The target is an AraC family ligand binding domain-containing protein from Chloroflexota.

Target sequence: MKRYTISDLGSEGPEHVASGLVPGKYIARGALSFHRVGMRTHSEGNHVHDDAEIFVIMQGQGEIEIDGRREPLHAGEVLVIEPGEEHYIIGDPEHPIINLWFHCGNERHPAQQGEA

Starting minibinder: MEYVTVDEFFRMLEIFEKLKSKEGEVSKSKLIKAFKNYSRPTVNFVLDILEKAGMIVTSDEENQ

Co-folded model of the target and the binder:
Amino acid sequence: MKRYTISDLGSEGPEHVASGLVPGKYIARGALSFHRVGMRTHSEGNHVHDDAEIFVIMQGQGEIEIDGRREPLHAGEVLVIEPGEEHYIIGDPEHPIINLWFHCGNERHPAQQGEA
Amino acid sequence: MEYVTVDEFFRMLEIFEKLKSKEGEVSKSKLIKAFKNYSRPTVNFVLDILEKAGMIVTSDEENQ
């Protein structure tokens, strides 16, 4: 897992080129998730996948459990979840997390991805 | 195009964070002005996320 801030990726300057620091050039698809309780996500079982995923902590605080270890989360942090890393968010009911998760895609013609 | 680059997206989030840090609350109209140099589809994508997250105020929500 790699960790950044929004400022690391979004400030002006050549050292803040997000497409060089996170996988892919384009936002492909994502959603908001809300974590208001101290339970970890995905109570139904293990959560892993083959591609990298980006978490942007929009608001709140809590923890991420990554491959069995826990690390703190704070608003303004950006996480790159590497392929094969087991991951879960643990919310704080006093400071509920709003998480934007998404995948980044390589440059392909997006309007024709299903048609080419 | 309807695509948002990761570079534009994080730049716009950083602009939002700076405005919020200075002003406490950030209105939709304020963000539209701050995002004048971005394409309309890109601006709409970011505004939709911020609205759904409850992180910006609209004229109707200022009365709540």

All structures and binding effects here are model predictions, and experiments might show otherwise.

## Design 1: D7->F + M55->Y

Set against the starting design, this variant is predicted to be a weaker binder. In the original, binder D7, in the first helix, hydrogen-bonds to target A18 and S19, while loop residue M55 rests on target M58. The variant has no reliable pose, so crowding by either new ring is only a possibility.

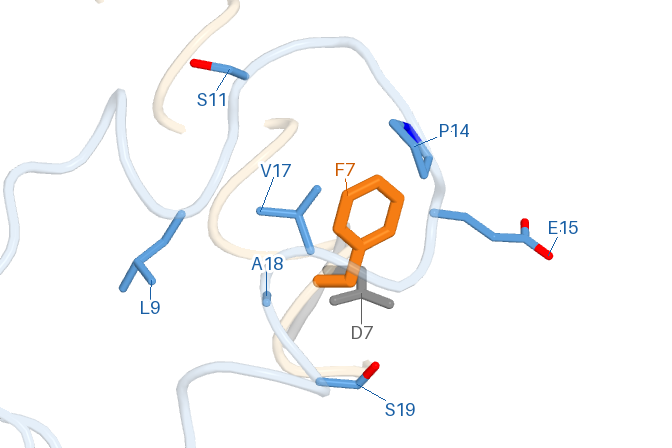
D7->F near target A18 and S19, with the old side chain gray, the new one orange and target residues blue. Throughout, dashed lines are the polar contacts of just the one model drawn; the text counts only contacts that most of the models share.

## Design 2: E14->R + K52->M

These mutations leave predicted binding about the same, and the starting design remains the current lead. Binder residue 14, in the first helix, shifts from target G10 and S11 to S7 and G10. Residue 52 only grazes the target in either form. Binder R11 loses its salt bridge to target E12, suggesting that this pairing is dispensable.

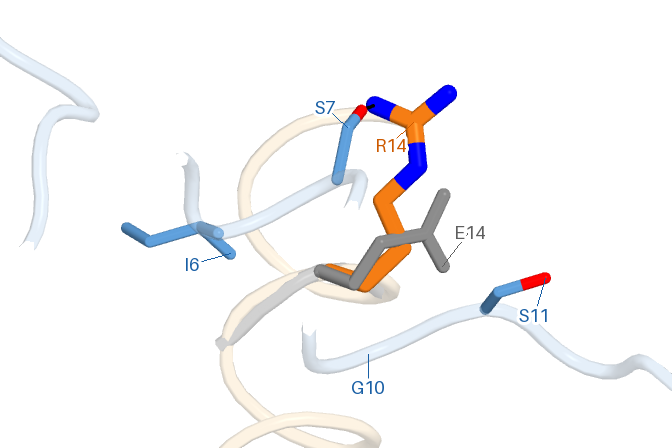
E14->R beside target S7, G10 and S11.

## Design 3: V4->W + L13->F

For this variant, modelled binding deteriorates sharply. In the current lead, binder loop residue V4 makes a backbone hydrogen bond with target strand residue I27, and L13, in the first helix, lies against target I6. Either aromatic ring might be too bulky, but no dependable pose emerges to show which.

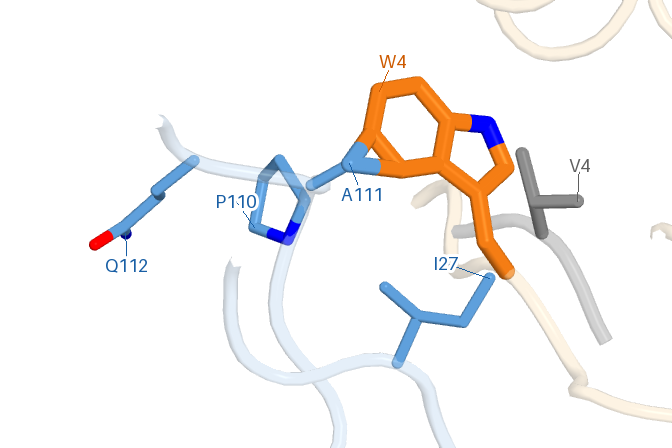
V4->W near target I27 and P110.

## Design 4: M1->S + Y3->L

These mutations improve the predicted affinity, and both pass into the current lead. Binder Y3, in the N-terminal loop, only brushes target Y26 and H109, whereas L3 packs against target Y26 and R108. Residue 1 makes no lasting contact either way, so a better fit of the leucine is the likelier explanation.

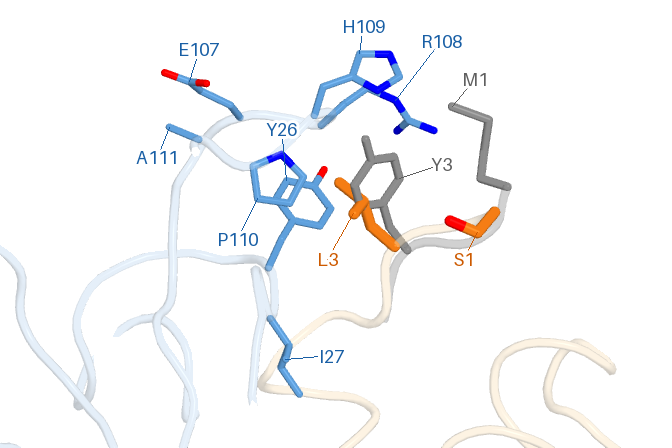
M1->S + Y3->L with target Y26, R108 and H109.

## Design 5: F10->Q + L50->F

This variant is expected to bind far less strongly than the current lead, and its placement is uncertain. Binder F10, in the first helix, normally sits among target L9, A18, V56, V78 and F102, a nonpolar pocket that should suit glutamine's amide poorly. Binder L50 only skims target M58, though its replacement may also contribute.

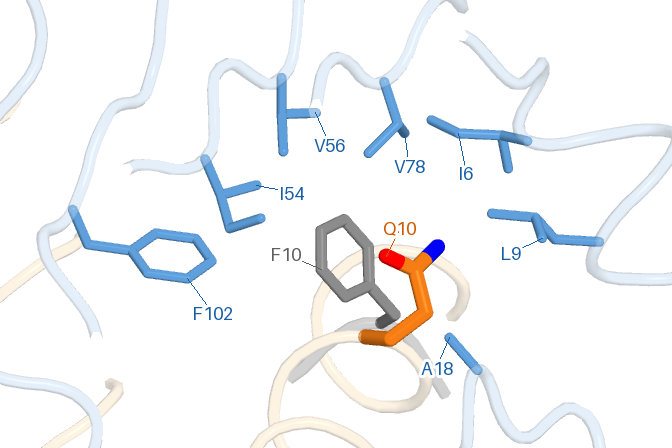
F10->Q among target L9, V56, V78 and F102.

## Design 6: L13->N + E14->I

This variant is predicted to be a much weaker binder. In the current lead, binder L13 covers target I6, and E14 lies along target S7, G10 and S11. Polar asparagine is plausibly a poor partner for isoleucine, and the branched I14 may strain the binder's helix. Without a credible pose, the causes stay unresolved.

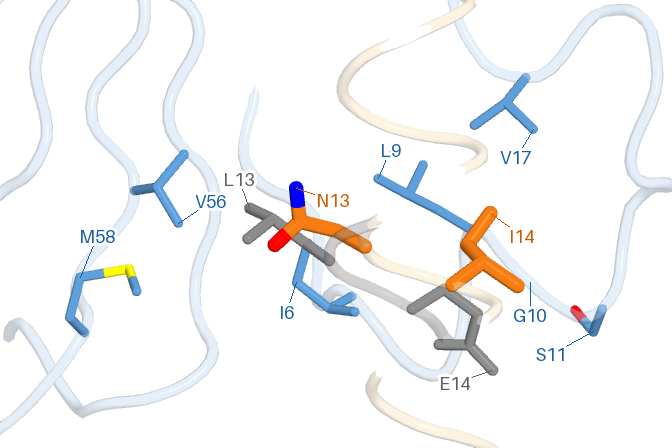
L13->N + E14->I near target I6, G10 and S11.

## Design 7: D7->A + F9->V + R11->H

Together, these first-helix mutations boost predicted binding, and all three enter the current lead. Binder residue 7 trades hydrogen bonds with target A18 and S19 for nonpolar contact with target P14 and V17. Binder V9 gives up phenylalanine's packing on target L100 and F102, and H11 drops the salt bridge to target E12.

Meanwhile, binder V4 gains packing on target I27, and binder V6 on target Y26 and F102. Smaller side chains may let the helix settle differently, though no single mutation can be credited.

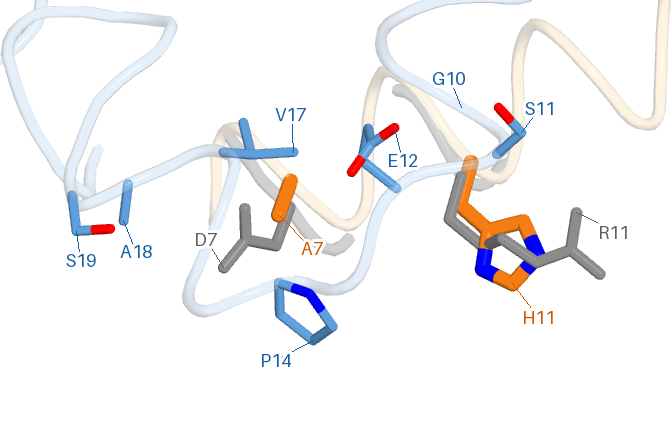
D7->A + R11->H near target G10, E12, P14 and V17.

## Design 8: V9->F + E14->Q + F45->D

Computed binding deteriorates greatly. Binder F9 regains target L100 and F102, but Q14 loses glutamate's hydrogen bonds to target S7 and S11. In the third helix, D45 abandons phenylalanine's contacts with target I27 and L100, and binder V4 loses its backbone bond to target I27. Since earlier leads carried F9, the charge facing a nonpolar patch at position 45 is a stronger suspect.

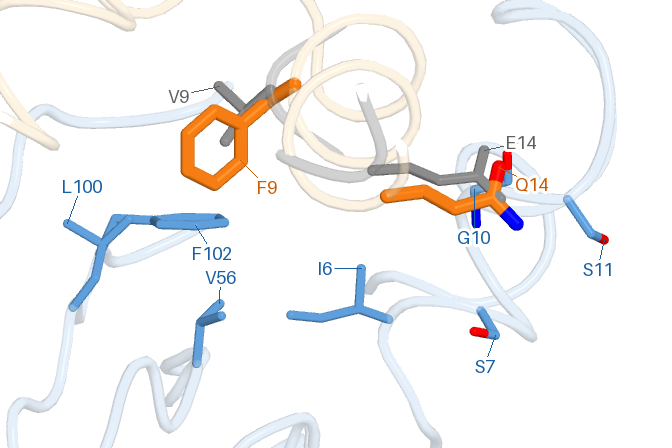
V9->F + E14->Q with target S7, G10, L100 and F102.

## Design 9: L13->A + F45->L

The predicted affinity is severely compromised, and the model cannot place the binder with confidence. In the current lead, binder L13 reaches target I6 and M58, and F45 covers target I27 and L100. Both replacements are nonpolar but smaller, suggesting that at least one site needs volume as well as hydrophobicity.

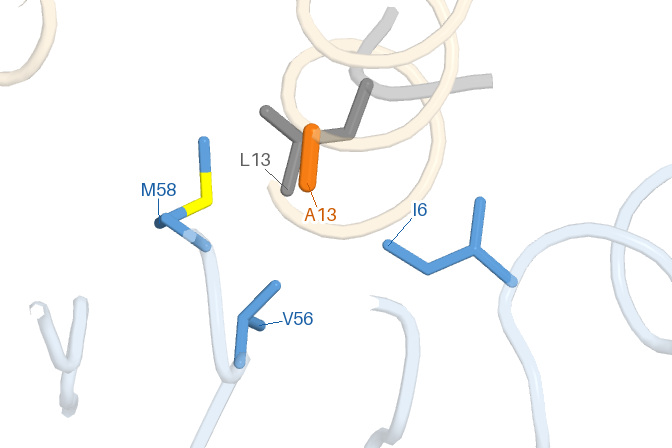
L13->A near target I6, V56 and M58.

## Design 10: L13->W + E14->T

This variant is expected to bind much less strongly. Binder W13 keeps target I6 and M58 and adds L100, but T14 touches only target G10, losing glutamate's hydrogen bonds. Binder L3 also leaves target R108. The tryptophan's wider reach does not rescue the pair, and the contacts do not establish which mutation costs more.

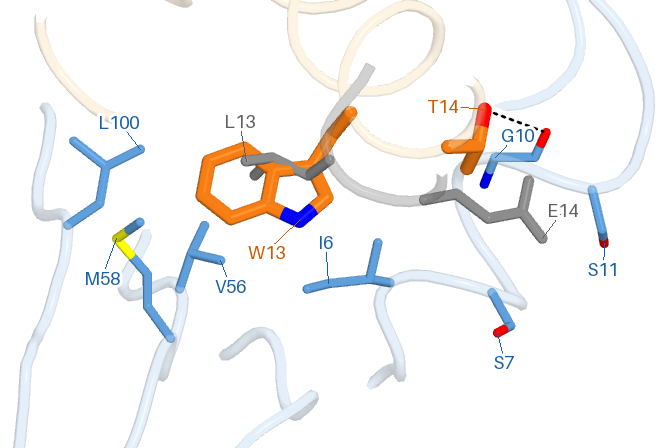
L13->W + E14->T with target I6, G10, M58 and L100.

## Design 11: A7->V + E14->L

Set against the current lead, this variant is predicted to be a roughly equivalent binder, and it is not carried forward. Binder V7 keeps target P14 and V17 and adds A18. Binder L14 lies along target S7, G10 and S11 without hydrogen bonding. Glutamate's bonds therefore appear replaceable, at least alongside V7.

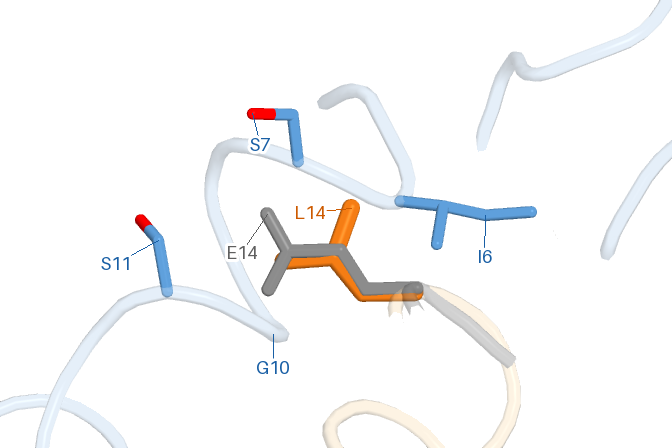
E14->L along target S7, G10 and S11.

## Design 12: V6->A + A7->I + F45->N

These mutations greatly reduce predicted binding and leave no trustworthy pose. In the current lead, binder V6, early in the first helix, packs against target K25, Y26 and F102. Alanine would fill less of that space, I7 might crowd target P14 and V17, and N45 would bring an amide to target I27 and L100. Any of these could matter.

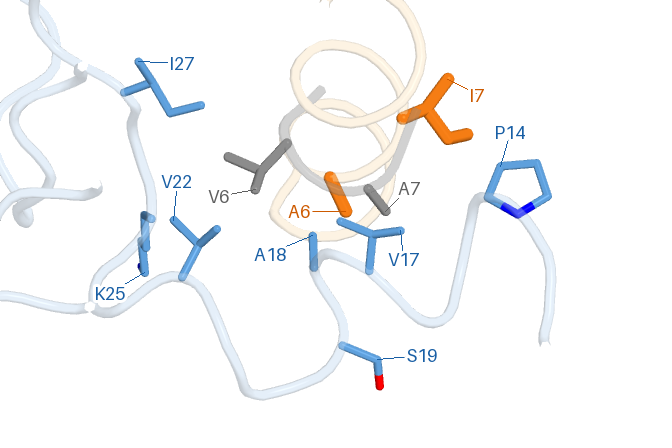
V6->A + A7->I near target P14, V17 and K25.

## Design 13: L3->M + L13->W + E17->K

Binding is expected to deteriorate markedly, and the pose is unresolved. The mutations disturb binder L3's site on target Y26 and R108, and the contacts that binder L13 and E17, one helical turn apart, make with target I6. W13 also appears in design 10, hinting that it is too large, but it is never tested alone.

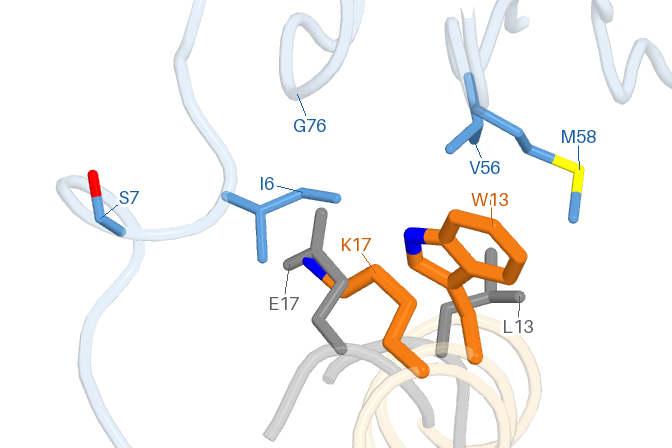
L13->W + E17->K near target I6, S7 and M58.

## Design 14: V6->D + E17->A

This pair gives a much poorer predicted affinity, with no convincing pose. Aspartate at binder position 6 would put a charge where valine meets target Y26 and F102, probably at a high cost in lost hydration. Alanine at binder position 17 may also be too short to reach target I6.

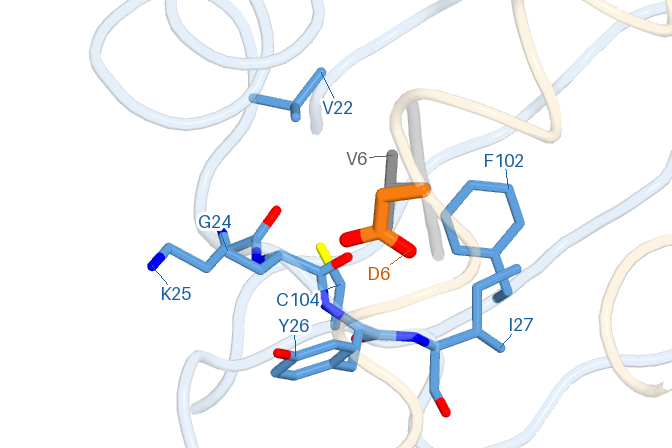
V6->D, laid onto the earlier design's pose, near target K25, Y26 and F102.

## Design 15: F10->Y + E14->Y + E17->M

This variant is predicted to bind less strongly. Binder Y10 retains target L9 and F102 but exchanges V56 and V78 for V17 and V22, as though its hydroxyl steers the ring away from part of the pocket. Binder Y14 spreads over target I6, S7, G10 and S11 but loses glutamate's hydrogen bonds, while M17 preserves contact with target I6.

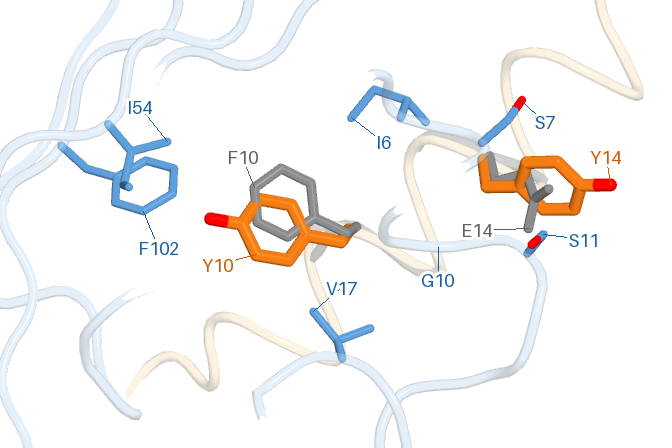
F10->Y + E14->Y with target I6, S7, V17 and F102.

## Design 16: F10->Y + E17->I

This variant is predicted to be a far weaker binder than the current lead, with no settled pose. Tyrosine again brings a hydroxyl to binder F10's nonpolar pocket. The larger drop than in design 15 suggests that the accompanying mutations matter too, perhaps because isoleucine fits beside target I6 less easily than flexible methionine.

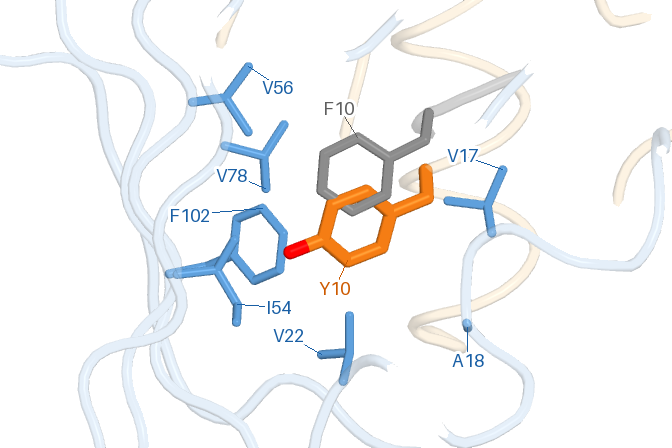
F10->Y among target V56, V78 and F102.

## Design 17: F10->K + E14->D

These mutations sharply reduce predicted binding, and no reliable pose is found. Binder K10 would carry a charge into the pocket lined by target L9, V56, V78 and F102. Binder D14, one carbon shorter than glutamate, may also fall short of target S7 and S11.

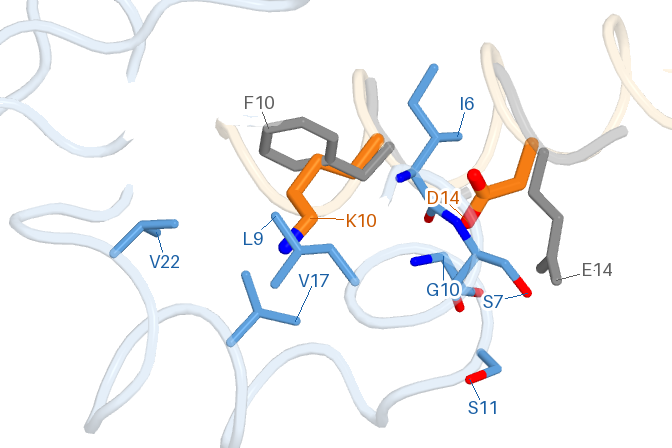
F10->K + E14->D, laid onto the earlier design's pose, near target S7, L9 and S11.

## Design 18: V4->P + T5->K

Modelled binding improves, and both mutations join the current lead. Binder P4 keeps the packing and backbone hydrogen bond with target I27, since proline can still accept a bond through its carbonyl. Binder K5 rests on target Y26, which threonine only grazes.

Nearby, binder E2 gains a salt bridge to target R108, and binder L3 gains a backbone bond to target R108 and packing on P110. Proline may stiffen the loop in a favorable shape, although its effect cannot be separated from lysine's.

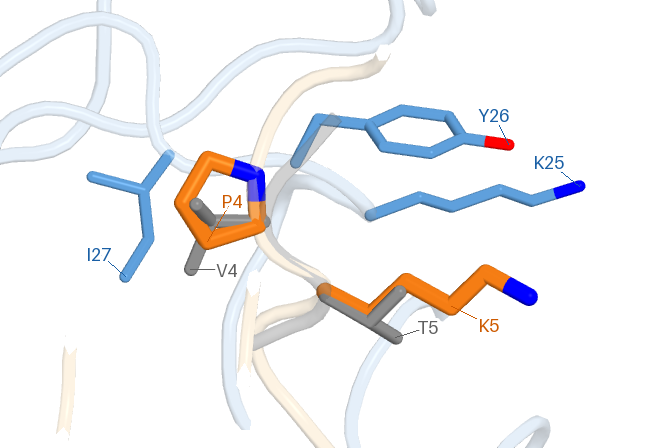
V4->P + T5->K beside target K25, Y26 and I27.

## What the predictions favor

The best design overall is design 18, which combines M1->S + Y3->L + V4->P + T5->K + D7->A + F9->V + R11->H. It is predicted to bind far better than the starting design, with a confidently modelled interface.

Final sequence: SELPKVAEVFHMLEIFEKLKSKEGEVSKSKLIKAFKNYSRPTVNFVLDILEKAGMIVTSDEENQ

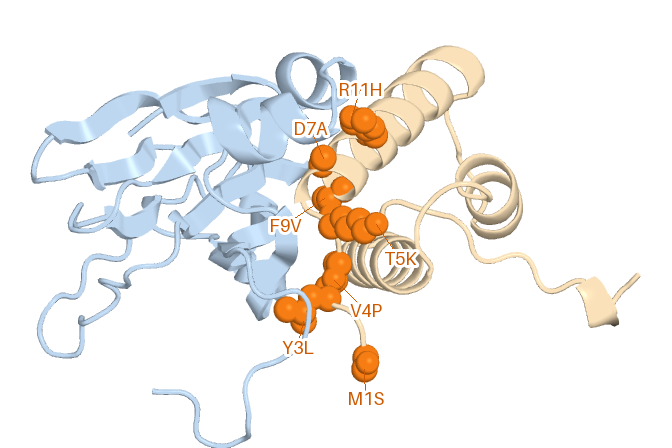
The final complex, with the target pale blue, the binder pale orange and side chains that differ from the start as orange spheres.

The predictions favor a binder whose N-terminal segment pairs, backbone to backbone, with target K25, I27 and R108. Leucine at binder position 3 and proline at 4 suit this stretch, with K5 on target Y26 and E2 opposite target R108.

Nonpolar side chains of matched size carry most of the remaining interface: binder V6 against target Y26 and F102, F10 in the pocket of target L9, V56, V78 and F102, L13 on target I6 and M58, and F45 on target I27 and L100. Binder position 7 suits a small nonpolar residue facing target P14 and V17. Position 14 accepts glutamate, arginine or leucine in the combinations tried, and E17 is best retained beside target I6.

The changes to avoid are polar or charged groups at binder positions 6, 10, 13 and 45, even tyrosine's hydroxyl at 10, along with shrinking these residues or placing large rings at 4, 7 or 13. Because every design combines mutations, these preferences remain inferences.